# Fitting a minibinder to a Flavobacteriaceae STAS domain protein

A phenylalanine on a loop presents its aromatic ring at the binding site of this target, a STAS domain-containing protein from Flavobacteriaceae. A helical minibinder of 92 residues lies across that ring and a neighbouring target helix.

Target sequence: MKLIITGKDQEYKVEGSLIKMHIRDFKKEFNNVFEKENELTINLNGLTAIDNQGVAAIAQLHNEALSKNIKLTVIGFNNKGLPNRLGIHKIA

Starting binder: MSEEEKKAERQIYSLLIALRLMLGYPLLTPEDAIEFVSSKEFQKQLKDALKNLKNPEKAVNEFIEIIKEYYDMGDLSEEEFEKLVKEIRKAQ

Predicted starting complex, target first:
Amino acid sequence: MKLIITGKDQEYKVEGSLIKMHIRDFKKEFNNVFEKENELTINLNGLTAIDNQGVAAIAQLHNEALSKNIKLTVIGFNNKGLPNRLGIHKIA
Amino acid sequence: MSEEEKKAERQIYSLLIALRLMLGYPLLTPEDAIEFVSSKEFQKQLKDALKNLKNPEKAVNEFIEIIKEYYDMGDLSEEEFEKLVKEIRKAQ
């Protein structure tokens, strides 16, 4: 099972598998991206497998982006229901 | 707003995104979502974030509204809905 991440025009396609064994490489890839982007989209449409650790990794990446004032949008995960895109909700 | 409250708000946003992924991603099941929200890690993160908010009830309601959204669409049984809500309220 492979994890493949490719980026173009501030959109990063995450393809293959995002499971426990891939989490370290996933986080490393996006550390480099945060050094040069202040807004990006992660497109999950190409994933064929994800587990609870993969979901947690995306959530942790979102938290890191917020702390660095980087706008992170996650798309391409919803084949059956809503929402088709994750937004940031304020809790006030 | 204190730095502790800001960090808690970011954590709540990240956990909300994780829940939307667990419920909306077609490769995941309602049982996967229940396992995720009942996990020790999720419960600790939610509990710690809630105690640092001025309005933790509003944050809890955000999680419940997401779960209800998927229940109203027919993606969750009544039993699954009730168990998810129970796990969210457990952190209060």

In the starting design, the ring, target Phe77, meets binder Leu21 from helix 1 and Tyr25 from the following loop. All structures and changes in binding described here are computed, and none is confirmed by measurement. Each trial makes substitutions in the current lead, the best binder so far.

## Trial 1: E9Y/Q11H

Problem: Is E9Y/Q11H likely to make the binder stickier toward the target?

Solution: No, likely less sticky. On binder helix 1, Glu9 only grazes target Lys90 and Ile91, while Gln11 hydrogen-bonds to target Asn63. The variant has no reliable docked arrangement. Histidine may fail to reproduce the glutamine's bond, but neither substitution can be blamed alone.

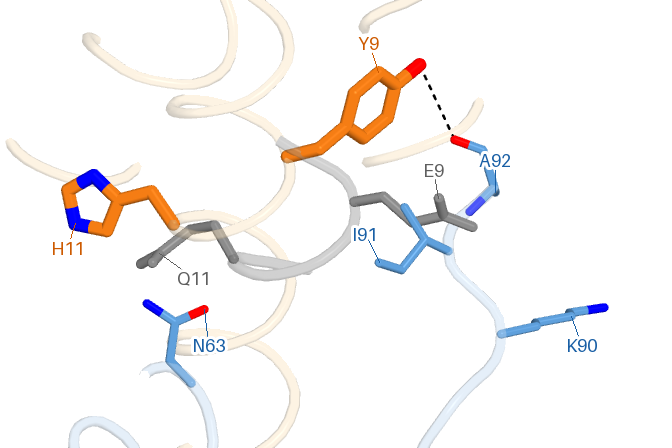
E9Y/Q11H near target Asn63, Lys90 and Ile91, with old side chains gray, new ones orange and target residues blue. In every panel, a dashed line is a polar contact in that particular model; the text goes by what most predictions agree on, which may be fewer bonds.

## Trial 2: L27M

Problem: How would L27M change the binder's engagement with the target?

Solution: It is predicted to weaken engagement. Leu27, in the binder loop after helix 1, rests against target Thr48. With methionine, the binder's placement becomes uncertain. The more flexible chain may hold this contact less firmly.

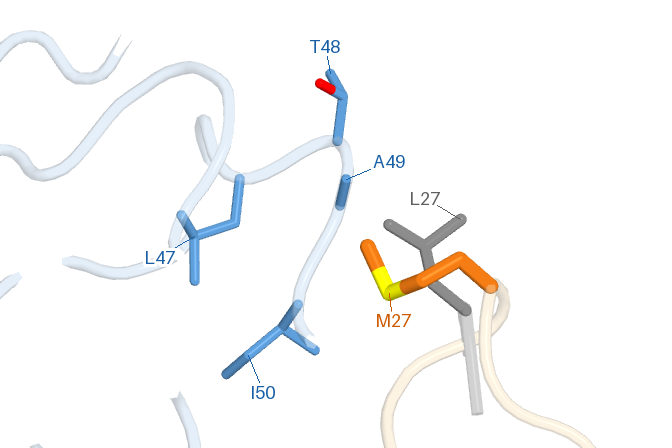
L27M beside target Leu47, Thr48, Ala49 and Ile50.

## Trial 3: L27I

Problem: Is the L27I variant expected to be a stronger binder than the current lead, or a weaker one?

Solution: A weaker one, by prediction. No dependable model shows whether the contact with target Thr48 survives. Isoleucine matches leucine in size but branches closer to the backbone, so this result and methionine's suggest that shape matters as well as hydrophobicity.

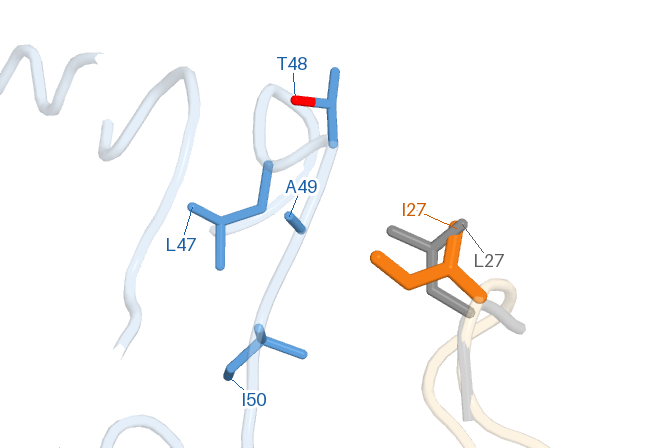
L27I alongside the target loop from Leu47 to Ile50.

## Trial 4: Y13D

Problem: Is Y13D likely to make the binder stickier?

Solution: No, likely less sticky. Tyr13 on binder helix 1 lies against target Leu66, Lys90 and Ile91, and the variant cannot be placed with confidence. Aspartate is short, charged and a poor helix former, which may make it ill suited to covering a leucine.

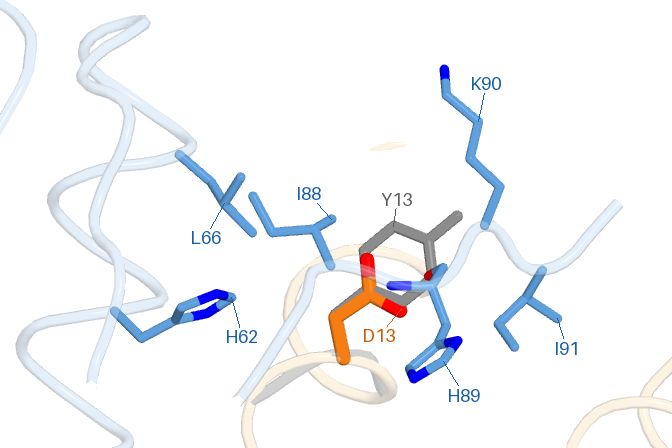
Y13D overlaid on the earlier design's pose, near target His62, Leu66, Lys90 and Ile91.

## Trial 5: Y70F

Problem: How would Y70F change engagement with the target?

Solution: It weakens the computed engagement. Tyr70 on binder helix 4 touches target Leu82. Phenylalanine removes only the hydroxyl, yet leaves the docking unresolved. The hydroxyl appears useful, although the starting contact does not explain why.

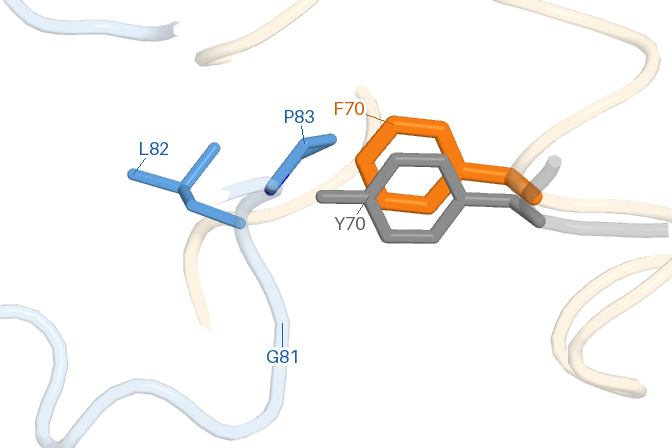
Y70F near target Gly81, Leu82 and Pro83.

## Trial 6: I17R

Problem: Which better describes the I17R variant in prediction: a stronger binder or a weaker one?

Solution: A weaker one is predicted. Ile17 on binder helix 1 nestles against target His62 and Leu86, whereas arginine yields no trustworthy complex. A long, charged side chain probably fits this partly nonpolar patch poorly. The starting design remains the current lead.

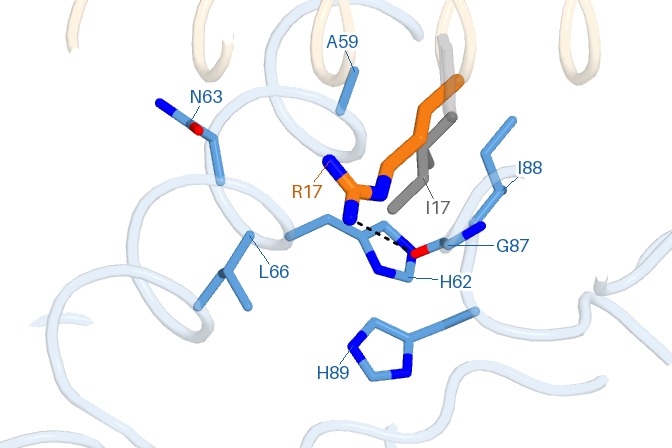
I17R near target Ala59, His62, Asn63 and Leu66.

## Trial 7: L21I/E69S

Problem: Is L21I/E69S likely to make the binder stickier?

Solution: Yes, likely far stickier. On binder helix 1, Leu21 contacts target Val55, Ile58 and Phe77; Ile21 keeps these and also reaches target Leu44. On helix 4, Glu69 skims target Pro83, and Ser69 is similarly peripheral, brushing target Lys80 and Gly81.

The binder also shifts: its Tyr13 now meets target His62 and Asn84, and its Arg20 hydrogen-bonds to target Asn79. Isoleucine may seat better in the hydrophobic patch, but the credit belongs to the pair. Both substitutions are carried forward.

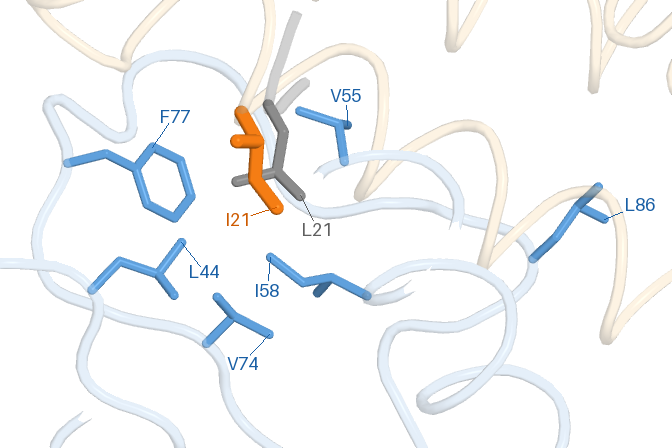
L21I among target Leu44, Val55, Ile58 and Phe77.

## Trial 8: I21F

Problem: How would I21F change the binder's engagement?

Solution: It is predicted to weaken engagement greatly. Binder Ile21 fits among target Leu44, Val55, Ile58 and Phe77, and no credible fit emerges with phenylalanine. Its rigid ring is probably too bulky for a space that accepts the smaller aliphatic chains.

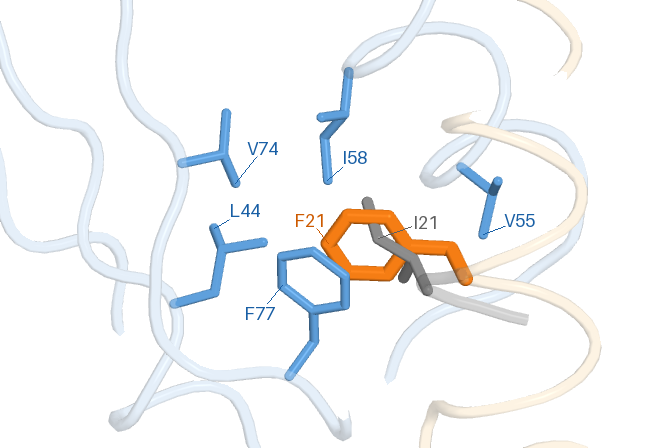
I21F with target Leu44, Val55, Ile58, Val74 and Phe77.

## Trial 9: E62K

Problem: Is the E62K variant expected to bind more strongly than the current lead, or more weakly?

Solution: Far more weakly, by prediction. Glu62 on binder helix 4 leans on target Arg85 and hydrogen-bonds to the backbone of target Arg85 and Leu86. The variant's position is uncertain, but a lysine side chain cannot accept those bonds and may repel the arginine.

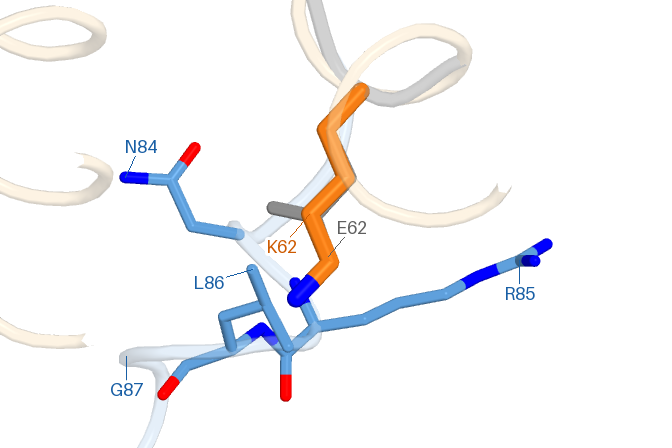
E62K overlaid on the earlier design's pose, beside target Asn84, Arg85 and Leu86.

## Trial 10: L28F/E65F

Problem: Is L28F/E65F likely to make the binder stickier?

Solution: No, likely much less sticky. Leu28 in the binder loop touches target Ile50. Glu65 on binder helix 4 contacts target Leu82 and forms a salt bridge with target Arg85. The variant has no well-defined binding mode. Crowding in the loop, loss of the charge pair, or both could be responsible.

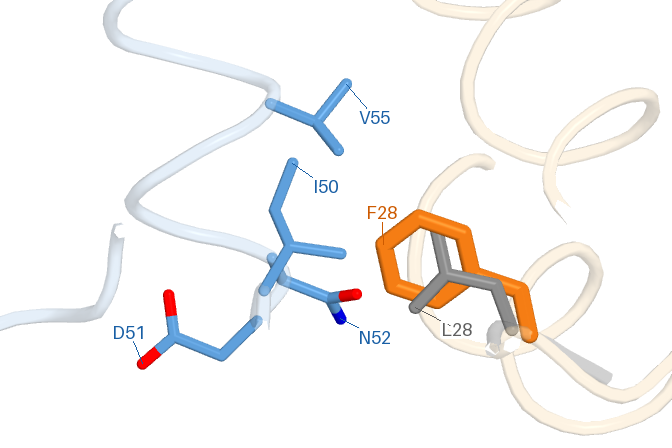
L28F overlaid on the earlier design's pose, near target Ile50, Asn52 and Val55.

## Trial 11: G24M/M73Y

Problem: How would G24M/M73Y change engagement?

Solution: It sharply weakens the modelled engagement. Gly24, at the end of binder helix 1, shares a backbone-to-backbone hydrogen bond with target Asn78, while Met73 on helix 4 lies against target Lys80. The variant cannot be docked reliably. A side chain in place of glycine might obstruct the close backbone approach, though the tyrosine could also contribute.

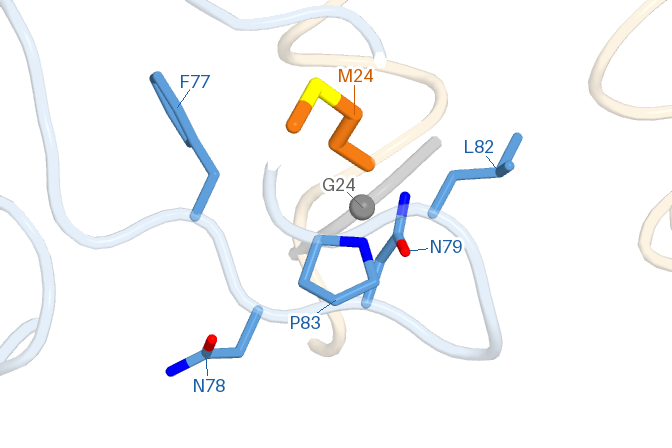
G24M near target Phe77, Asn78 and Asn79.

## Trial 12: A18L

Problem: Is the A18L variant predicted to be a stronger binder or a weaker one?

Solution: A far weaker one is expected. Ala18 on binder helix 1 makes only glancing contact with target Val55 and Ala59. Leucine gives no convincing arrangement and may wedge the two helices apart. Light contact need not mean there is room to fill.

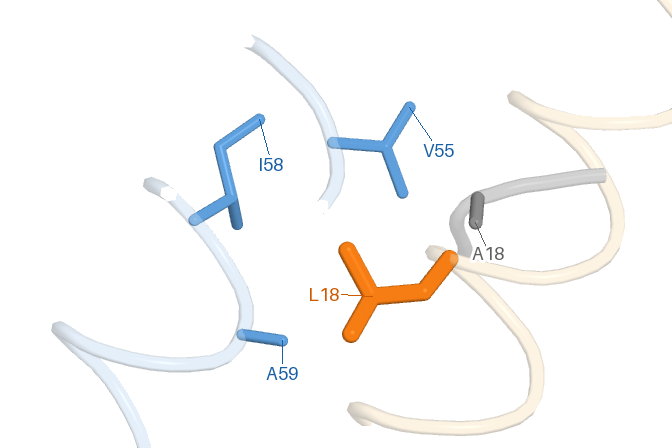
A18L facing target Val55, Ile58 and Ala59.

## Trial 13: Y13K

Problem: Is Y13K likely to make the binder stickier?

Solution: Yes, likely stickier. Binder Tyr13 touches target His62, Leu66, Asn84 and Gly87, of which Lys13 keeps only Leu66. The binder moves, bringing its Phe36 on helix 2 against target Ala56. Binder Arg20 loses hydrogen bonds to target Asn79 and the Lys80 backbone, and binder Ile21 leaves target Leu44.

These contacts do not readily explain the gain. Unlike aspartate, lysine suits a helix and has a long aliphatic stem to lay against leucine, which may help. Y13K joins the current lead.

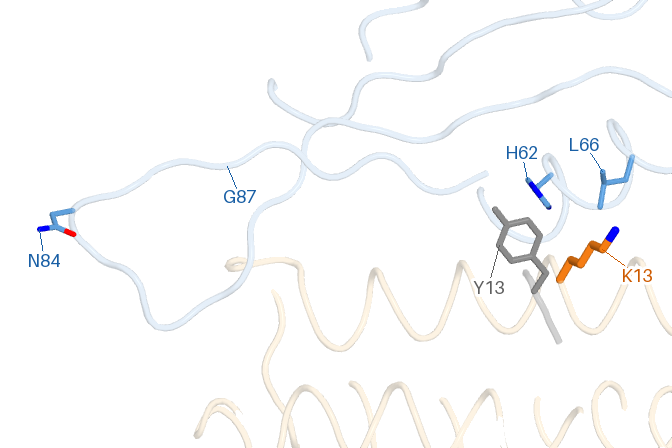
Y13K near target His62, Leu66, Asn84 and Gly87.

## Trial 14: Y25H

Problem: How would Y25H change the binder's engagement?

Solution: It is predicted to strengthen engagement. In the binder loop, His25 keeps tyrosine's hydrogen bond to the target Leu44 backbone and its contacts with target Leu44 and Phe77, giving up Ile50. Elsewhere, binder Ser14 settles against target His62, binder Arg20 regains its bond to target Asn79, and binder Ile21 returns to target Leu44. The smaller ring may let helix 1 sit more snugly. Y25H is carried forward.

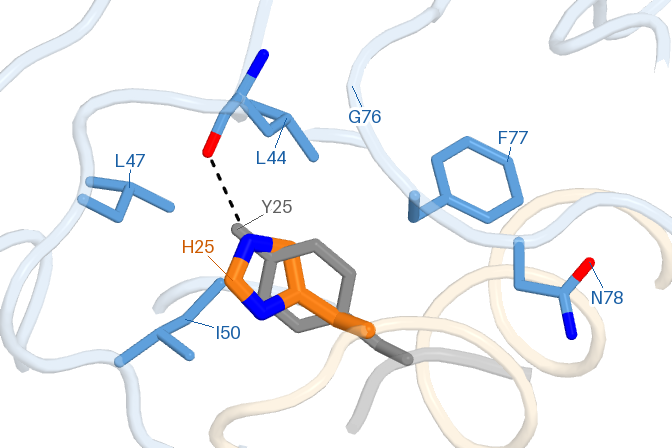
Y25H among target Leu44, Leu47, Ile50 and Phe77.

## Trial 15: R20V/M73R

Problem: Is the R20V/M73R variant expected to be a stronger binder than the current lead, or a weaker one?

Solution: A weaker one, as computed. Arg20 on binder helix 1 lies against target Phe77 and Ile91 and hydrogen-bonds to target Asn79 and the Lys80 backbone. Val20 offers only nonpolar contact with target Phe77 and Leu82. At binder position 73, arginine trades methionine's packing against target Lys80 for a bond to its backbone.

Binder Tyr70 also loses its bonds to the target Asn78 and Lys80 backbone, and binder Ser14 no longer rests against target His62. The thinner polar network plausibly explains the decline, though neither substitution is tested alone.

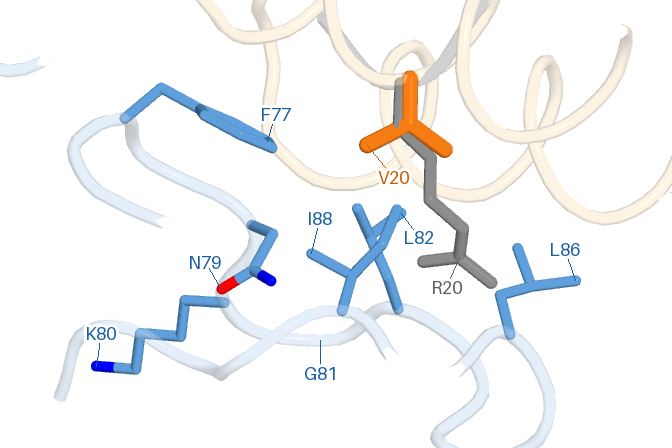
R20V near target Phe77, Asn79, Lys80 and Leu82.

## Trial 16: E35K

Problem: Is E35K likely to make the binder stickier?

Solution: No, likely about unchanged. On binder helix 2, both Glu35 and Lys35 scarcely reach target Asn52, so charge probably matters little at this edge. The current lead keeps Glu35.

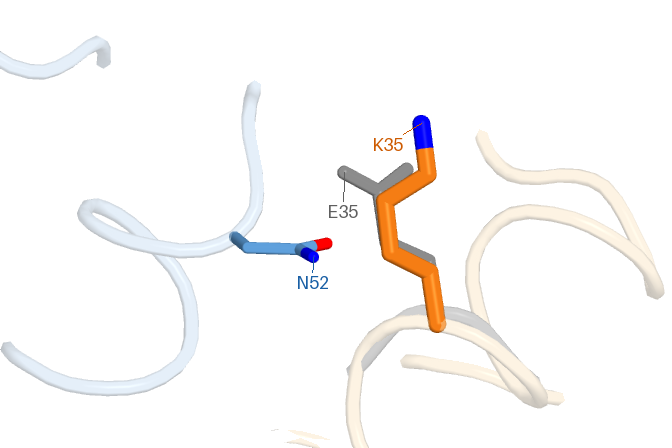
E35K beside target Asn52.

## Trial 17: H25Y/L27R

Problem: How would H25Y/L27R change engagement?

Solution: It is predicted to weaken engagement greatly. Binder Tyr25 bonds to the backbone of target Leu47 instead of Leu44 and touches target Leu47, Ile50 and Phe77. Binder Leu27 spans target Leu47 through Ile50, whereas Arg27 contacts only Thr48, bonding to its backbone. Binder Tyr70 gains a bond to target Asn79, but binder Arg20 loses target Phe77 and Asn79, and binder Ser14 loses its packing against target His62.

H25Y alone would simply undo trial 14, so the larger drop suggests that arginine adds a cost of its own. Neither substitution is kept.

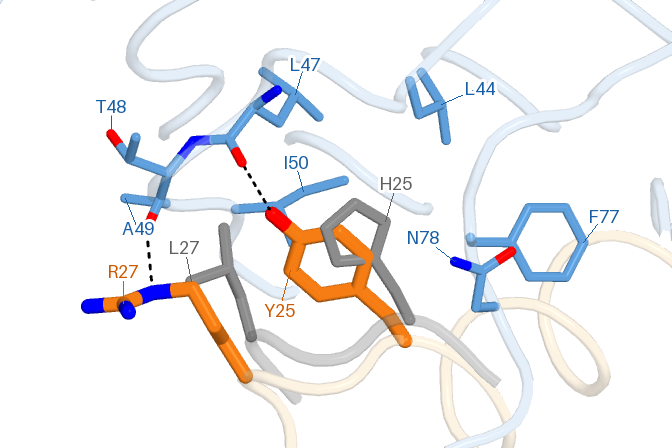
H25Y/L27R with target Leu44, Leu47, Thr48, Ile50 and Phe77.

## The best design

The best design overall is that of trial 14, carrying Y13K/L21I/Y25H/E69S. It is predicted to bind far better than the start, and its interface is modelled with confidence.

Final sequence: MSEEEKKAERQIKSLLIALRIMLGHPLLTPEDAIEFVSSKEFQKQLKDALKNLKNPEKAVNEFIEIIKSYYDMGDLSEEEFEKLVKEIRKAQ

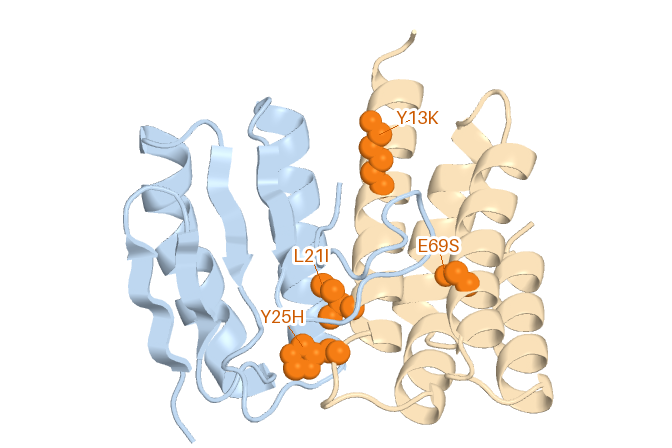
The whole final complex, with the target pale blue, the binder pale orange and side chains that differ from the start as orange spheres.

## What this target wants from a binder

The predictions favor a closely fitted hydrophobic centre, with binder Ile21 among target Leu44, Val55, Ile58 and Phe77, and a small alanine at binder position 18. Along the target helix, they favor the binder's nonpolar Ile17 against target His62, long-stemmed Lys13 against target Leu66, and polar Gln11 and Ser14 near target Asn63.

In the binder loop, they favor a compact hydrogen-bonding ring, His25, and a leucine at position 27 along target Leu47 to Ile50. The target loop from Asn78 to Lys80 takes polar partners: hydrogen bonds from binder Arg20, Tyr70 and the Gly24 backbone, and a salt bridge from binder Asp75.

On the binder, the predictions argue against extra bulk at positions 18 and 21, aspartate at 13, arginine at 17, replacing Leu27 and removing the Tyr70 hydroxyl. They also disfavor reversing the charge of Glu62, although its contacts come from an earlier pose.